Side-chain changes in a minibinder against a Bacteroides carboxypeptidase-like regulatory domain

The surface covered by the binder lay across several short strands and their neighbouring loops in a carboxypeptidase-like regulatory domain-containing protein from Bacteroides. It mixed isoleucine, threonine and glycine residues, with an acidic stretch along one edge. All structures and binding outcomes described here were computed predictions, with no experimental measurements behind them.

The target sequence was: MSTLAQAQSITVKGNVVDSNGEPLIGVTITEHNTTNGAITDINGNFSITCAKGATLKFSYIGYKDVIKTATGTNLKVVLTEDSQALDEVVVVGYGTQKK

The starting binder sequence was: SAEIRRIIGAFFDSQAPLAEKVSDRYSPRAKSEHFGLAVPLYHQQMMADVAEGEKAFAQRVFDEEKAKFDAKMAALFREMERRRAARNQ

The predicted pose of the binder on its target:
């Protein structure tokens, strides 16, 4: 029991930049099939503790998603702008009660 | 302190222009999905970094800045609805 209580965990740290090398603030990193996540800081740096070998999704609005596997402790990620989008539907409920 | 207010403000200031810049290309649902994840993650990480004696102040500042951000997002979503209706096919 105690020797097999948990899958191995790894702490993945890294940096997320755009195609120009500029740090991206607020990129979300999520561990697939979990509620575990992290977010990049003002320098584009992140740290996430997750299952070793987990699939990590880097997501930023306006940019294409990037998928990485949690196998190293230092990860460099470049996000590319997504020129493809269709603005489809209006949501009216967000924040409307404030005023 | 003033530093805490500045740091929290900078996060939200970085996110609001992003939503505005991509508003015509991305649905309100896509924006809600991003910010509905990013804002709670930031809150969690910010609170972990703040000294114990500063947490109550940081929480209050976060709530204030989030309220401003939410109002701005709601206004943006209404404007997108108006633009879509005006362009309506």
């Amino acid at each position: 029991m105690s020797t097999l209580a948990q899958a191995q965990s790894i702490t993945v740290k890294g940096n997320v930049v755009d195609s120009n090398g500029e740090p991206l603030i607020g990129v979300t990193i999520t561990e697939h099939n979990t509620t575990n996540g992290a977010i990049t800081d003002i320098n584009g740096n992140f740290s996430i503790t997750c299952a070793k070998g987990a699939t990590l999704k880097f997501s930023y609005i306006g940019y294409k998603d990037v998928i990485k596997t949690a196998t190293g402790t230092n990860l460099k990620v470049v996000l590319t702008e997504d020129s493809q989008a269709l603005d489809e539907v209006v949501v009216v409920g967000y924040g409307t009660q404030k005023k | 302190s003033a530093e805490i207010r500045r740091i929290i403000g900078a996060f939200f200031d970085s996110q609001a222009p992003l939503a505005e810049k991509v508003s015509d290309r991305y649905s309100p649902r896509a924006k809600s999905e991003h910010f509905g994840l990013a804002v709670p993650l930031y809150h969690q990480q910010m609170m972990a970094d703040v000294a114990e004696g500063e947490k109550a102040f940081a929480q209050r500042v976060f709530d204030e800045e989030k309220a401003k951000f939410d109002a701005k997002m709601a206004a943006l979503f209404r404007e997108m609805e108006r633009r879509r209706a005006a362009r309506n096919q």

This 89-residue, three-helix minibinder met the target through its first two helices and the loop between them. Each variant was made from, and compared with, the current lead, initially the starting design.

The first variant combined Asp24Glu in the binder's loop with Arg29Tyr in helix 2. Neither original residue had a steady contact with the target. After these changes, predicted affinity was on a par with the current lead, which was retained. The new side chains also made no lasting contact, which probably explained the indifference.

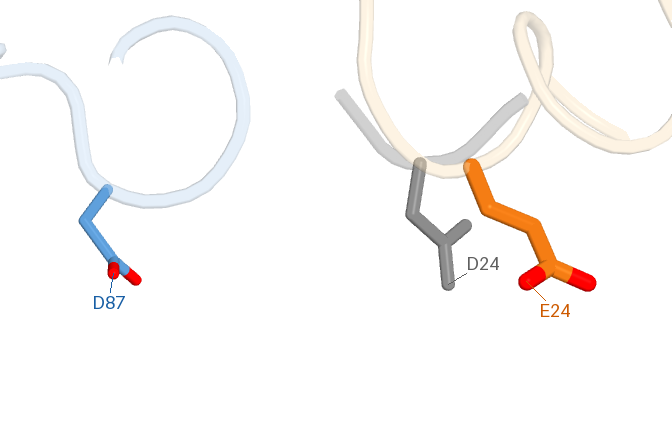
Asp24Glu is shown with target Asp87, with the old side chain in gray, the new one in orange and the target in blue. Each close-up shows one of several predicted models, with close polar atoms joined by dashes; the description keeps to bonds found in a majority of the models.

Asp24Arg came next, with Tyr26Lys and Ala30Trp. Loop residue Tyr26 had rested on target Ile61, Gly62 and Ala85, while Ala30 grazed target Ile61. Benchmarked against the current lead, the variant ranked about equally for predicted binding and was set aside. In a shifted pose, Lys26 formed a salt bridge with target Asp82 and Trp30 took up packing on target Ile61, which binder Lys31 lost. Gains and losses may have cancelled.

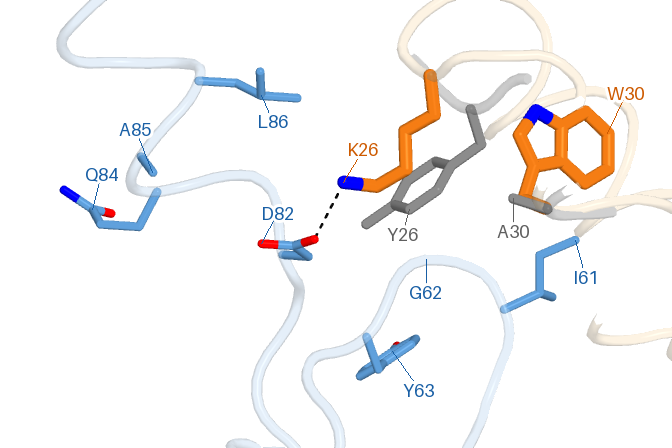
Tyr26Lys and Ala30Trp are shown with target residues including Ile61, Gly62, Asp82 and Ala85.

Gln45Asn in helix 2 was paired with Phe69Asp in helix 3. Gln45 had lain against target Ile39 and hydrogen-bonded to its backbone, whereas Phe69 had no steady target contact. Carrying both, the binder was predicted to bind worse than the current lead and was dropped. No reliable pose emerged. The shorter amide might have lost its reach, or the charged aspartate might have unsettled the binder's fold.

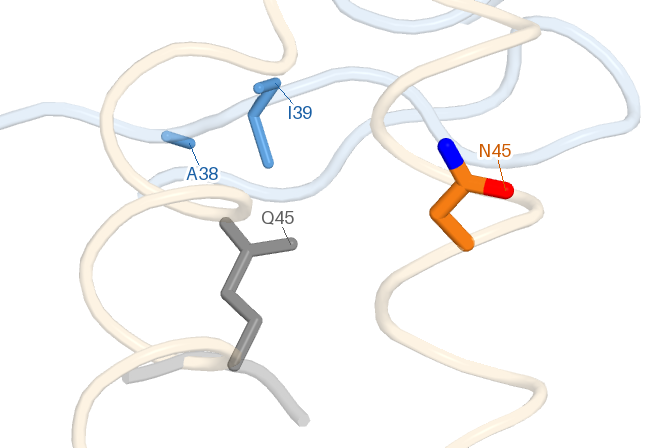
Gln45Asn, laid onto the earlier pose, is shown with target Ala38 and Ile39.

Asp24Tyr accompanied Leu37Ile, which altered a helix 2 residue lying against target Thr28. The pair likely left complex formation about the same, and the lead stood. Although the pose shifted, Ile37 kept the threonine contact, suggesting that either aliphatic shape could serve. Position 24 again stayed clear of the target.

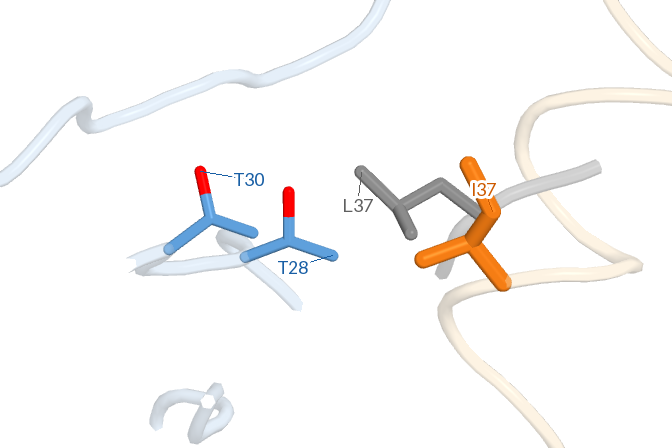
Leu37Ile is shown with target Thr28 and Thr30.

Tyr42Gly and Phe77Tyr replaced a helix 2 ring that touched target Ile39 and a helix 3 ring away from the interface. The modelled grip on the target loosened, and the variant was discarded. Its pose was uncertain. Glycine removes packing surface and destabilizes helices, making it the likelier cause, although it was not tested alone.

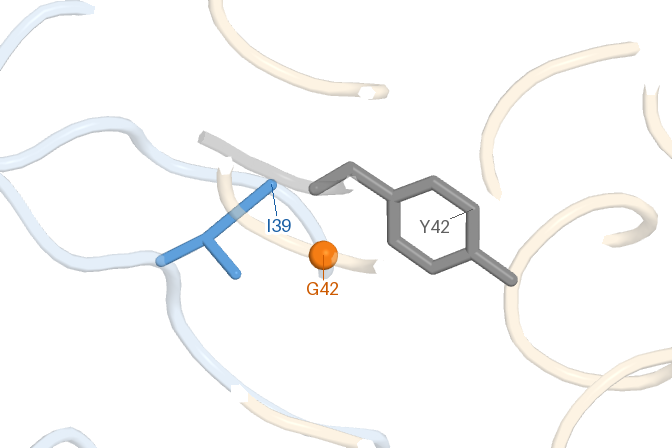
Tyr42Gly is shown with target Ile39.

Ser14Pro was combined with Asp24Glu. Ser14, in helix 1, had sat against target Ile25. After these changes, the binder showed a predicted loss in affinity, so the lead was kept. The complex could not be modelled with confidence. Since Glu24 had been tolerated earlier, suspicion fell on proline, which interrupts a helix's backbone hydrogen bonds.

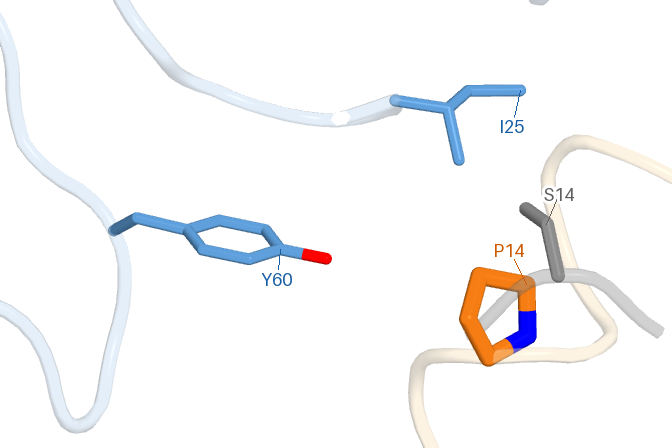
Ser14Pro is shown with target Ile25 and Tyr60.

Phe11Trp alone enlarged a helix 1 ring that lay on target Ile39. The variant ranked above the current lead for predicted binding and replaced it. Trp11 kept that contact while the pose adjusted: binder Arg25 gained a salt bridge to target Glu81 and Ala30 reached target Ile61, although Val22 and Leu41 lost some packing. The broader indole probably suited this nonpolar patch better.

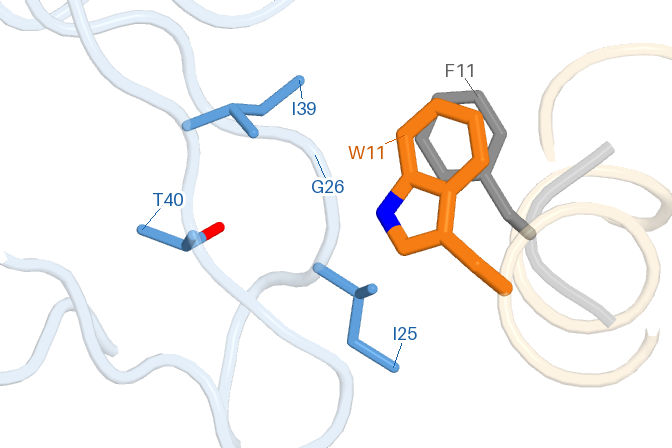
Phe11Trp is shown with target Ile25, Gly26, Ile39 and Thr40.

Ala10Ile and Leu18Gln both fell in helix 1, where Ala10 had only brushed target Ile42 and Leu18 had rested on target Tyr60 and Ile61. With both, the binder was expected to bind better, and it became the current lead. Ile10 packed against target Ile42, and Gln18 stayed on target Tyr60 while hydrogen-bonding to the backbone of target Ile61. The pose moved again, losing the new Arg25 and Ala30 contacts but bringing binder Ile7 onto target Ile42 and Trp11 onto target Ile25 and Gly26. Either the added nonpolar cover or the hydrogen bond could have been responsible.

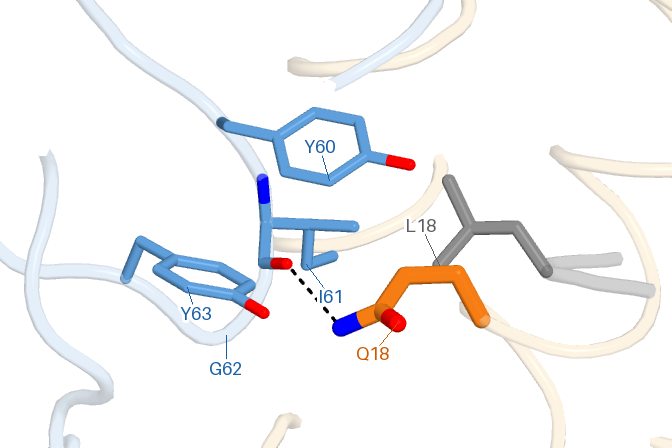
Leu18Gln is shown with target Tyr60, Ile61, Gly62 and Tyr63.

Arg25Phe was tried with Phe35Ile. Loop residue Arg25 had skimmed target Asp82, Ser83 and Ala85, and Phe35 in helix 2 had just reached target Ile61. The pair was predicted to disfavor complex formation strongly and was not kept. No dependable pose was found. A positive charge beside the target's acidic stretch may have been missed, or Phe35 may have supported the binder's own packing.

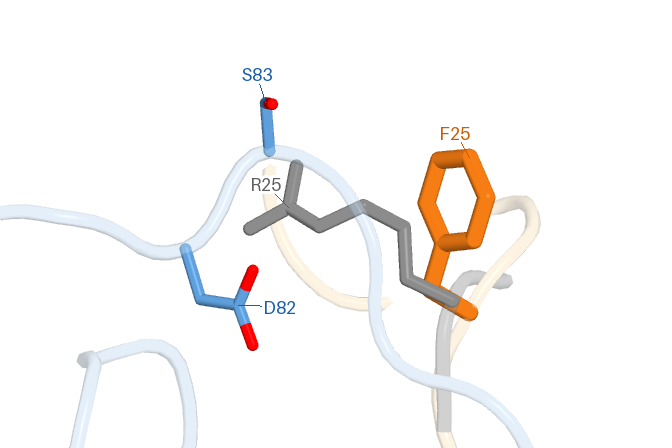
Arg25Phe, laid onto the earlier pose, is shown with target Asp82 and Ser83.

Ile7Lys, at a helix 1 position touching target Ile42, came with Phe35Leu. The computed grip loosened sharply, leaving the lead in place. Neither new residue held a contact with the target. Lysine was plausibly a poor partner for isoleucine, but this was also another large loss in a variant lacking Phe35.

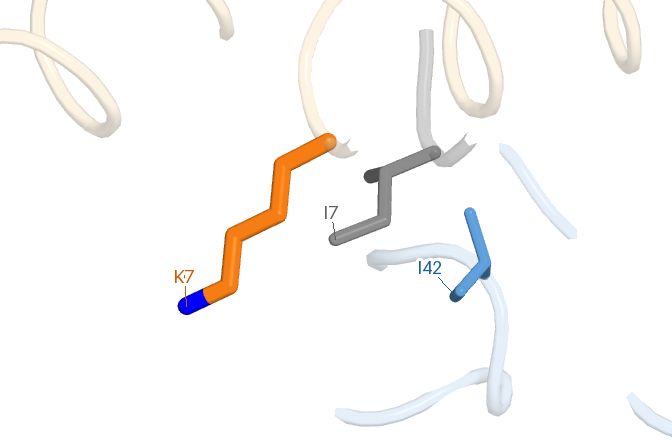
Ile7Lys is shown with target Ile42.

Ala38Met changed only a small helix 2 residue in light contact with target Gly26, Thr28 and Ile39. After this change, predicted affinity fell steeply, and alanine was retained. Met38 did pack against target Gly26 and Ile39, but binder Leu41 lost its hold on that isoleucine. The longer side chain probably crowded a place where the helix needed to lie close to the strands.

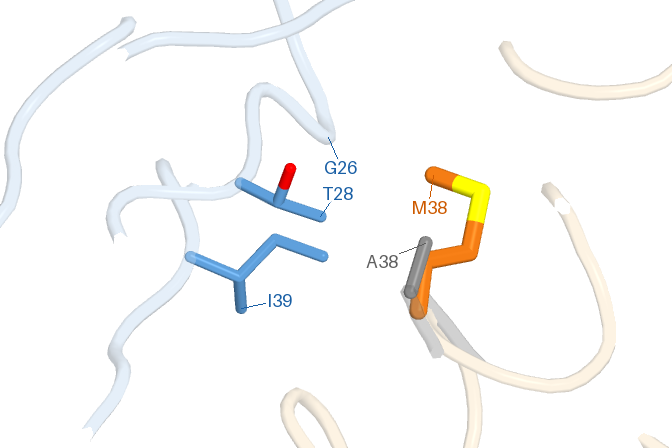
Ala38Met is shown with target Gly26, Thr28 and Ile39.

Val22Met and Tyr42Trp enlarged two residues. Val22, in helix 1, was again resting on target Ile61, while Tyr42 now touched target Ile39 only lightly. The variant ranked far below the current lead for predicted binding and went no further. Extra bulk at either site may have spoiled the fit, but there was no trustworthy pose to show this.

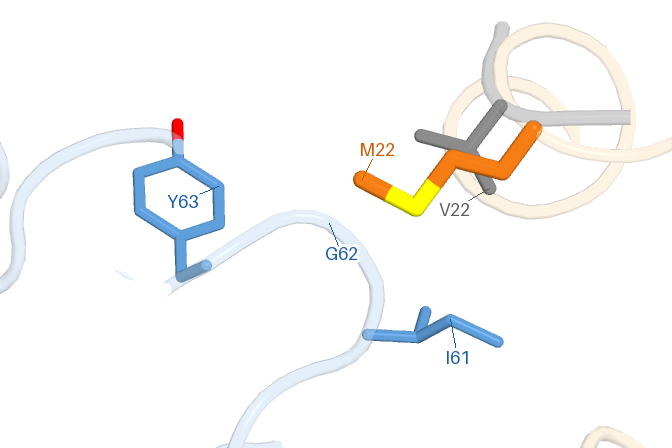
Val22Met, laid onto the earlier pose, is shown with target Ile61, Gly62 and Tyr63.

Gln15Lys, Ala30Met and Leu41Val were introduced together. Gln15 in helix 1 had hydrogen-bonded to the backbone of target Ile25, Ala30 had no steady contact, and Leu41 in helix 2 had covered target Thr28, Gly37 and Ile39. Carrying all three, the binder was predicted to bind much worse and was abandoned. Its placement was unresolved. Loss of the amide's hydrogen bond and of leucine's reach were both plausible causes.

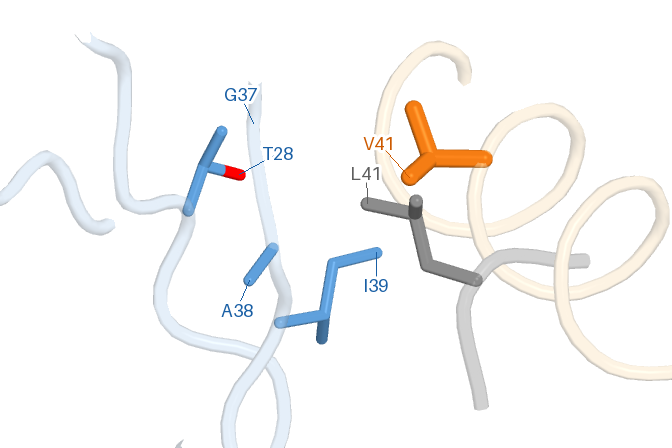
Leu41Val is shown with target Thr28, Gly37, Ala38 and Ile39.

Gln45Asn returned, now with Glu64Arg in helix 3, away from the interface. Gln45 had touched target Ala38 and Ile39 and bonded to the latter's backbone. The pair likely favored complex formation, and both changes were carried forward. Asn45 kept only the packing on target Ile39, and Arg64 made no steady contact, so the contacts did not explain the gain. The earlier loss with Asn45 may therefore have reflected Phe69Asp or the different lead.

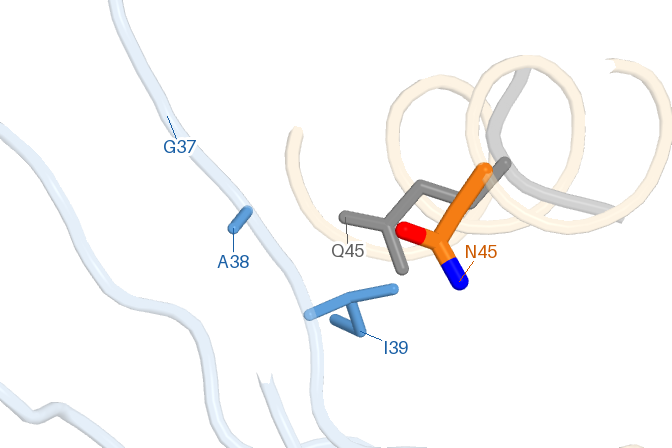
Gln45Asn is shown with target Gly37, Ala38 and Ile39.

Arg5Glu and Pro17Ala changed two helix 1 residues with no steady target contact. The modelled grip tightened, and this variant became the current lead. Neither replacement engaged the target. Removing a proline may have steadied the helix bearing Trp11, Gln15 and Gln18, although the glutamate could also have contributed.

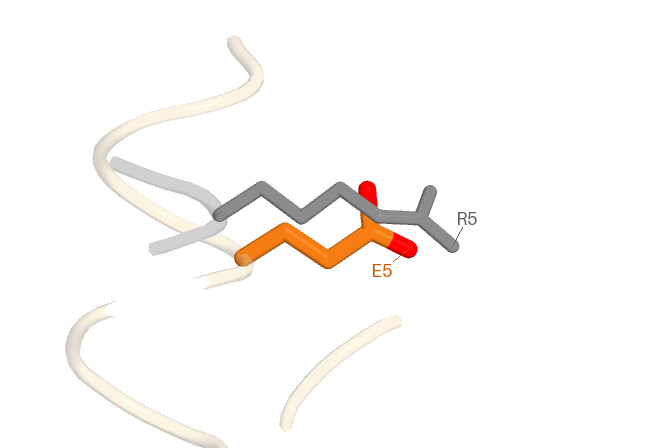
Arg5Glu is shown with no target residue close enough to be drawn.

Ile10Val and Leu37His altered the residues lying on target Ile42 and Thr28, respectively. After these changes, computed affinity roughly matched the current lead, which stayed. Both contacts survived, suggesting that these positions allowed some latitude in size and, at position 37, polarity.

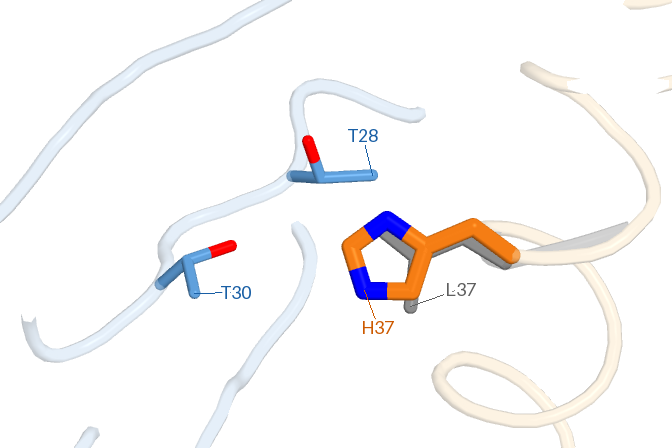
Leu37His is shown with target Thr28 and Thr30.

Ala38Tyr was paired with Leu41Val. Ala38 had lightly met target Gly26, Thr28 and Ile39, and Leu41 had spanned target Thr28, Gly37, Ala38 and Ile39. Against the current lead, the variant ranked far lower for predicted binding and was not adopted. It had no well-defined pose. Crowding at position 38 would agree with the methionine result, though Val41 had also appeared in an earlier large loss.

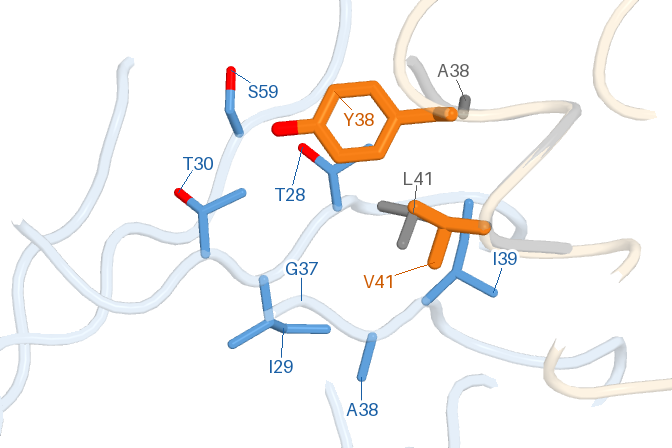
Ala38Tyr and Leu41Val, laid onto the earlier pose, are shown with target residues including Thr28, Gly37, Ala38 and Ile39.

Lys31Leu, Asn45Arg and Arg87Ala came together. Binder Lys31, in helix 2, had lain on target Ile61 and binder Asn45 on target Ile39, while Arg87 in helix 3 made no steady contact. With these changes, the binder was predicted to bind better and took over as the current lead. Leu31 gave target Ile61 a fully nonpolar partner. Arg45 packed on target Ile39, hydrogen-bonded to the backbones of target Ile39 and Asn45, and formed a salt bridge with target Asp41. This network was a likely contributor, though no change was isolated.

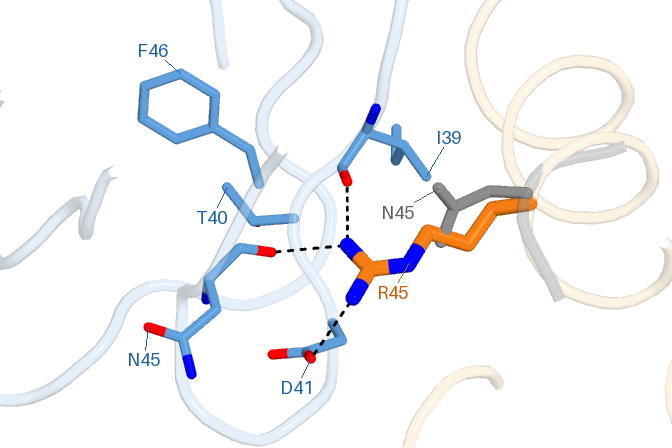
Binder Asn45Arg is shown with target Ile39, Thr40, Asp41, Asn45 and Phe46.

Gln18Pro and Arg45Gln replaced the glutamine bonded to the backbone of target Ile61 and the arginine paired with target Asp41. The combination likely disfavored complex formation by a wide margin, and the lead was unchanged. Pro18 touched target Tyr60 and Ile61 but made no hydrogen bond. Gln45 kept its contacts with target Ile39 while losing those with target Asp41 and Asn45. These losses, and proline's strain on the helix, probably outweighed small gains in the binder's loop.

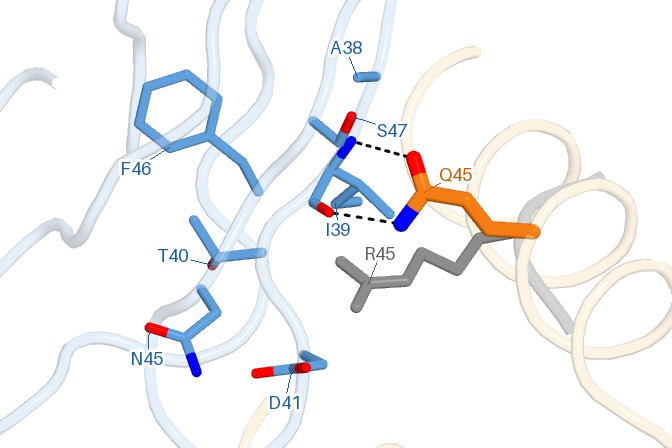
Arg45Gln is shown with target residues including Ile39, Asp41 and Asn45.

The best design overall thus carried Arg5Glu, Ala10Ile, Phe11Trp, Pro17Ala, Leu18Gln, Lys31Leu, Gln45Arg, Glu64Arg and Arg87Ala. It ranked far above the start for predicted binding, with a confidently modelled interface.

Its sequence was: SAEIERIIGIWFDSQAAQAEKVSDRYSPRALSEHFGLAVPLYHQRMMADVAEGEKAFAQRVFDREKAKFDAKMAALFREMERRRAAANQ

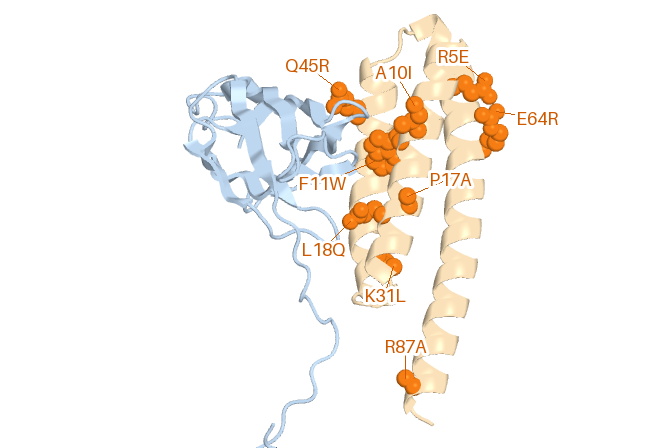
The whole final complex is shown with the target in pale blue, the binder in pale orange and side chains that differ from the start as orange spheres.

The predictions favored nonpolar cover for the target's isoleucines. Tryptophan at binder position 11, the only gain traced to a single change, ultimately spanned target Ile25, Gly26, Ile39 and Ile42. Aliphatic residues at binder positions 7 and 10 met target Ile42, while binder Val22, Tyr26, Leu31 and His34 gathered around target Ile61, and binder Leu41 and Tyr42 lay on target Ile39. Polar side chains were favored where they found partners: glutamines at binder positions 15 and 18 for the backbones of target Ile25 and Ile61, and arginine at position 45 for target Asp41. Binder Lys21 and Arg84 added salt bridges to target Glu81 and Glu88.

Binder positions 24 and 37 appeared permissive. The predictions argued most directly against bulk at binder position 38. Less certainly, because these changes came in company, they argued against proline in helix 1, lysine at position 7, shortening Leu41, and replacing Arg25, Phe35 or Tyr42.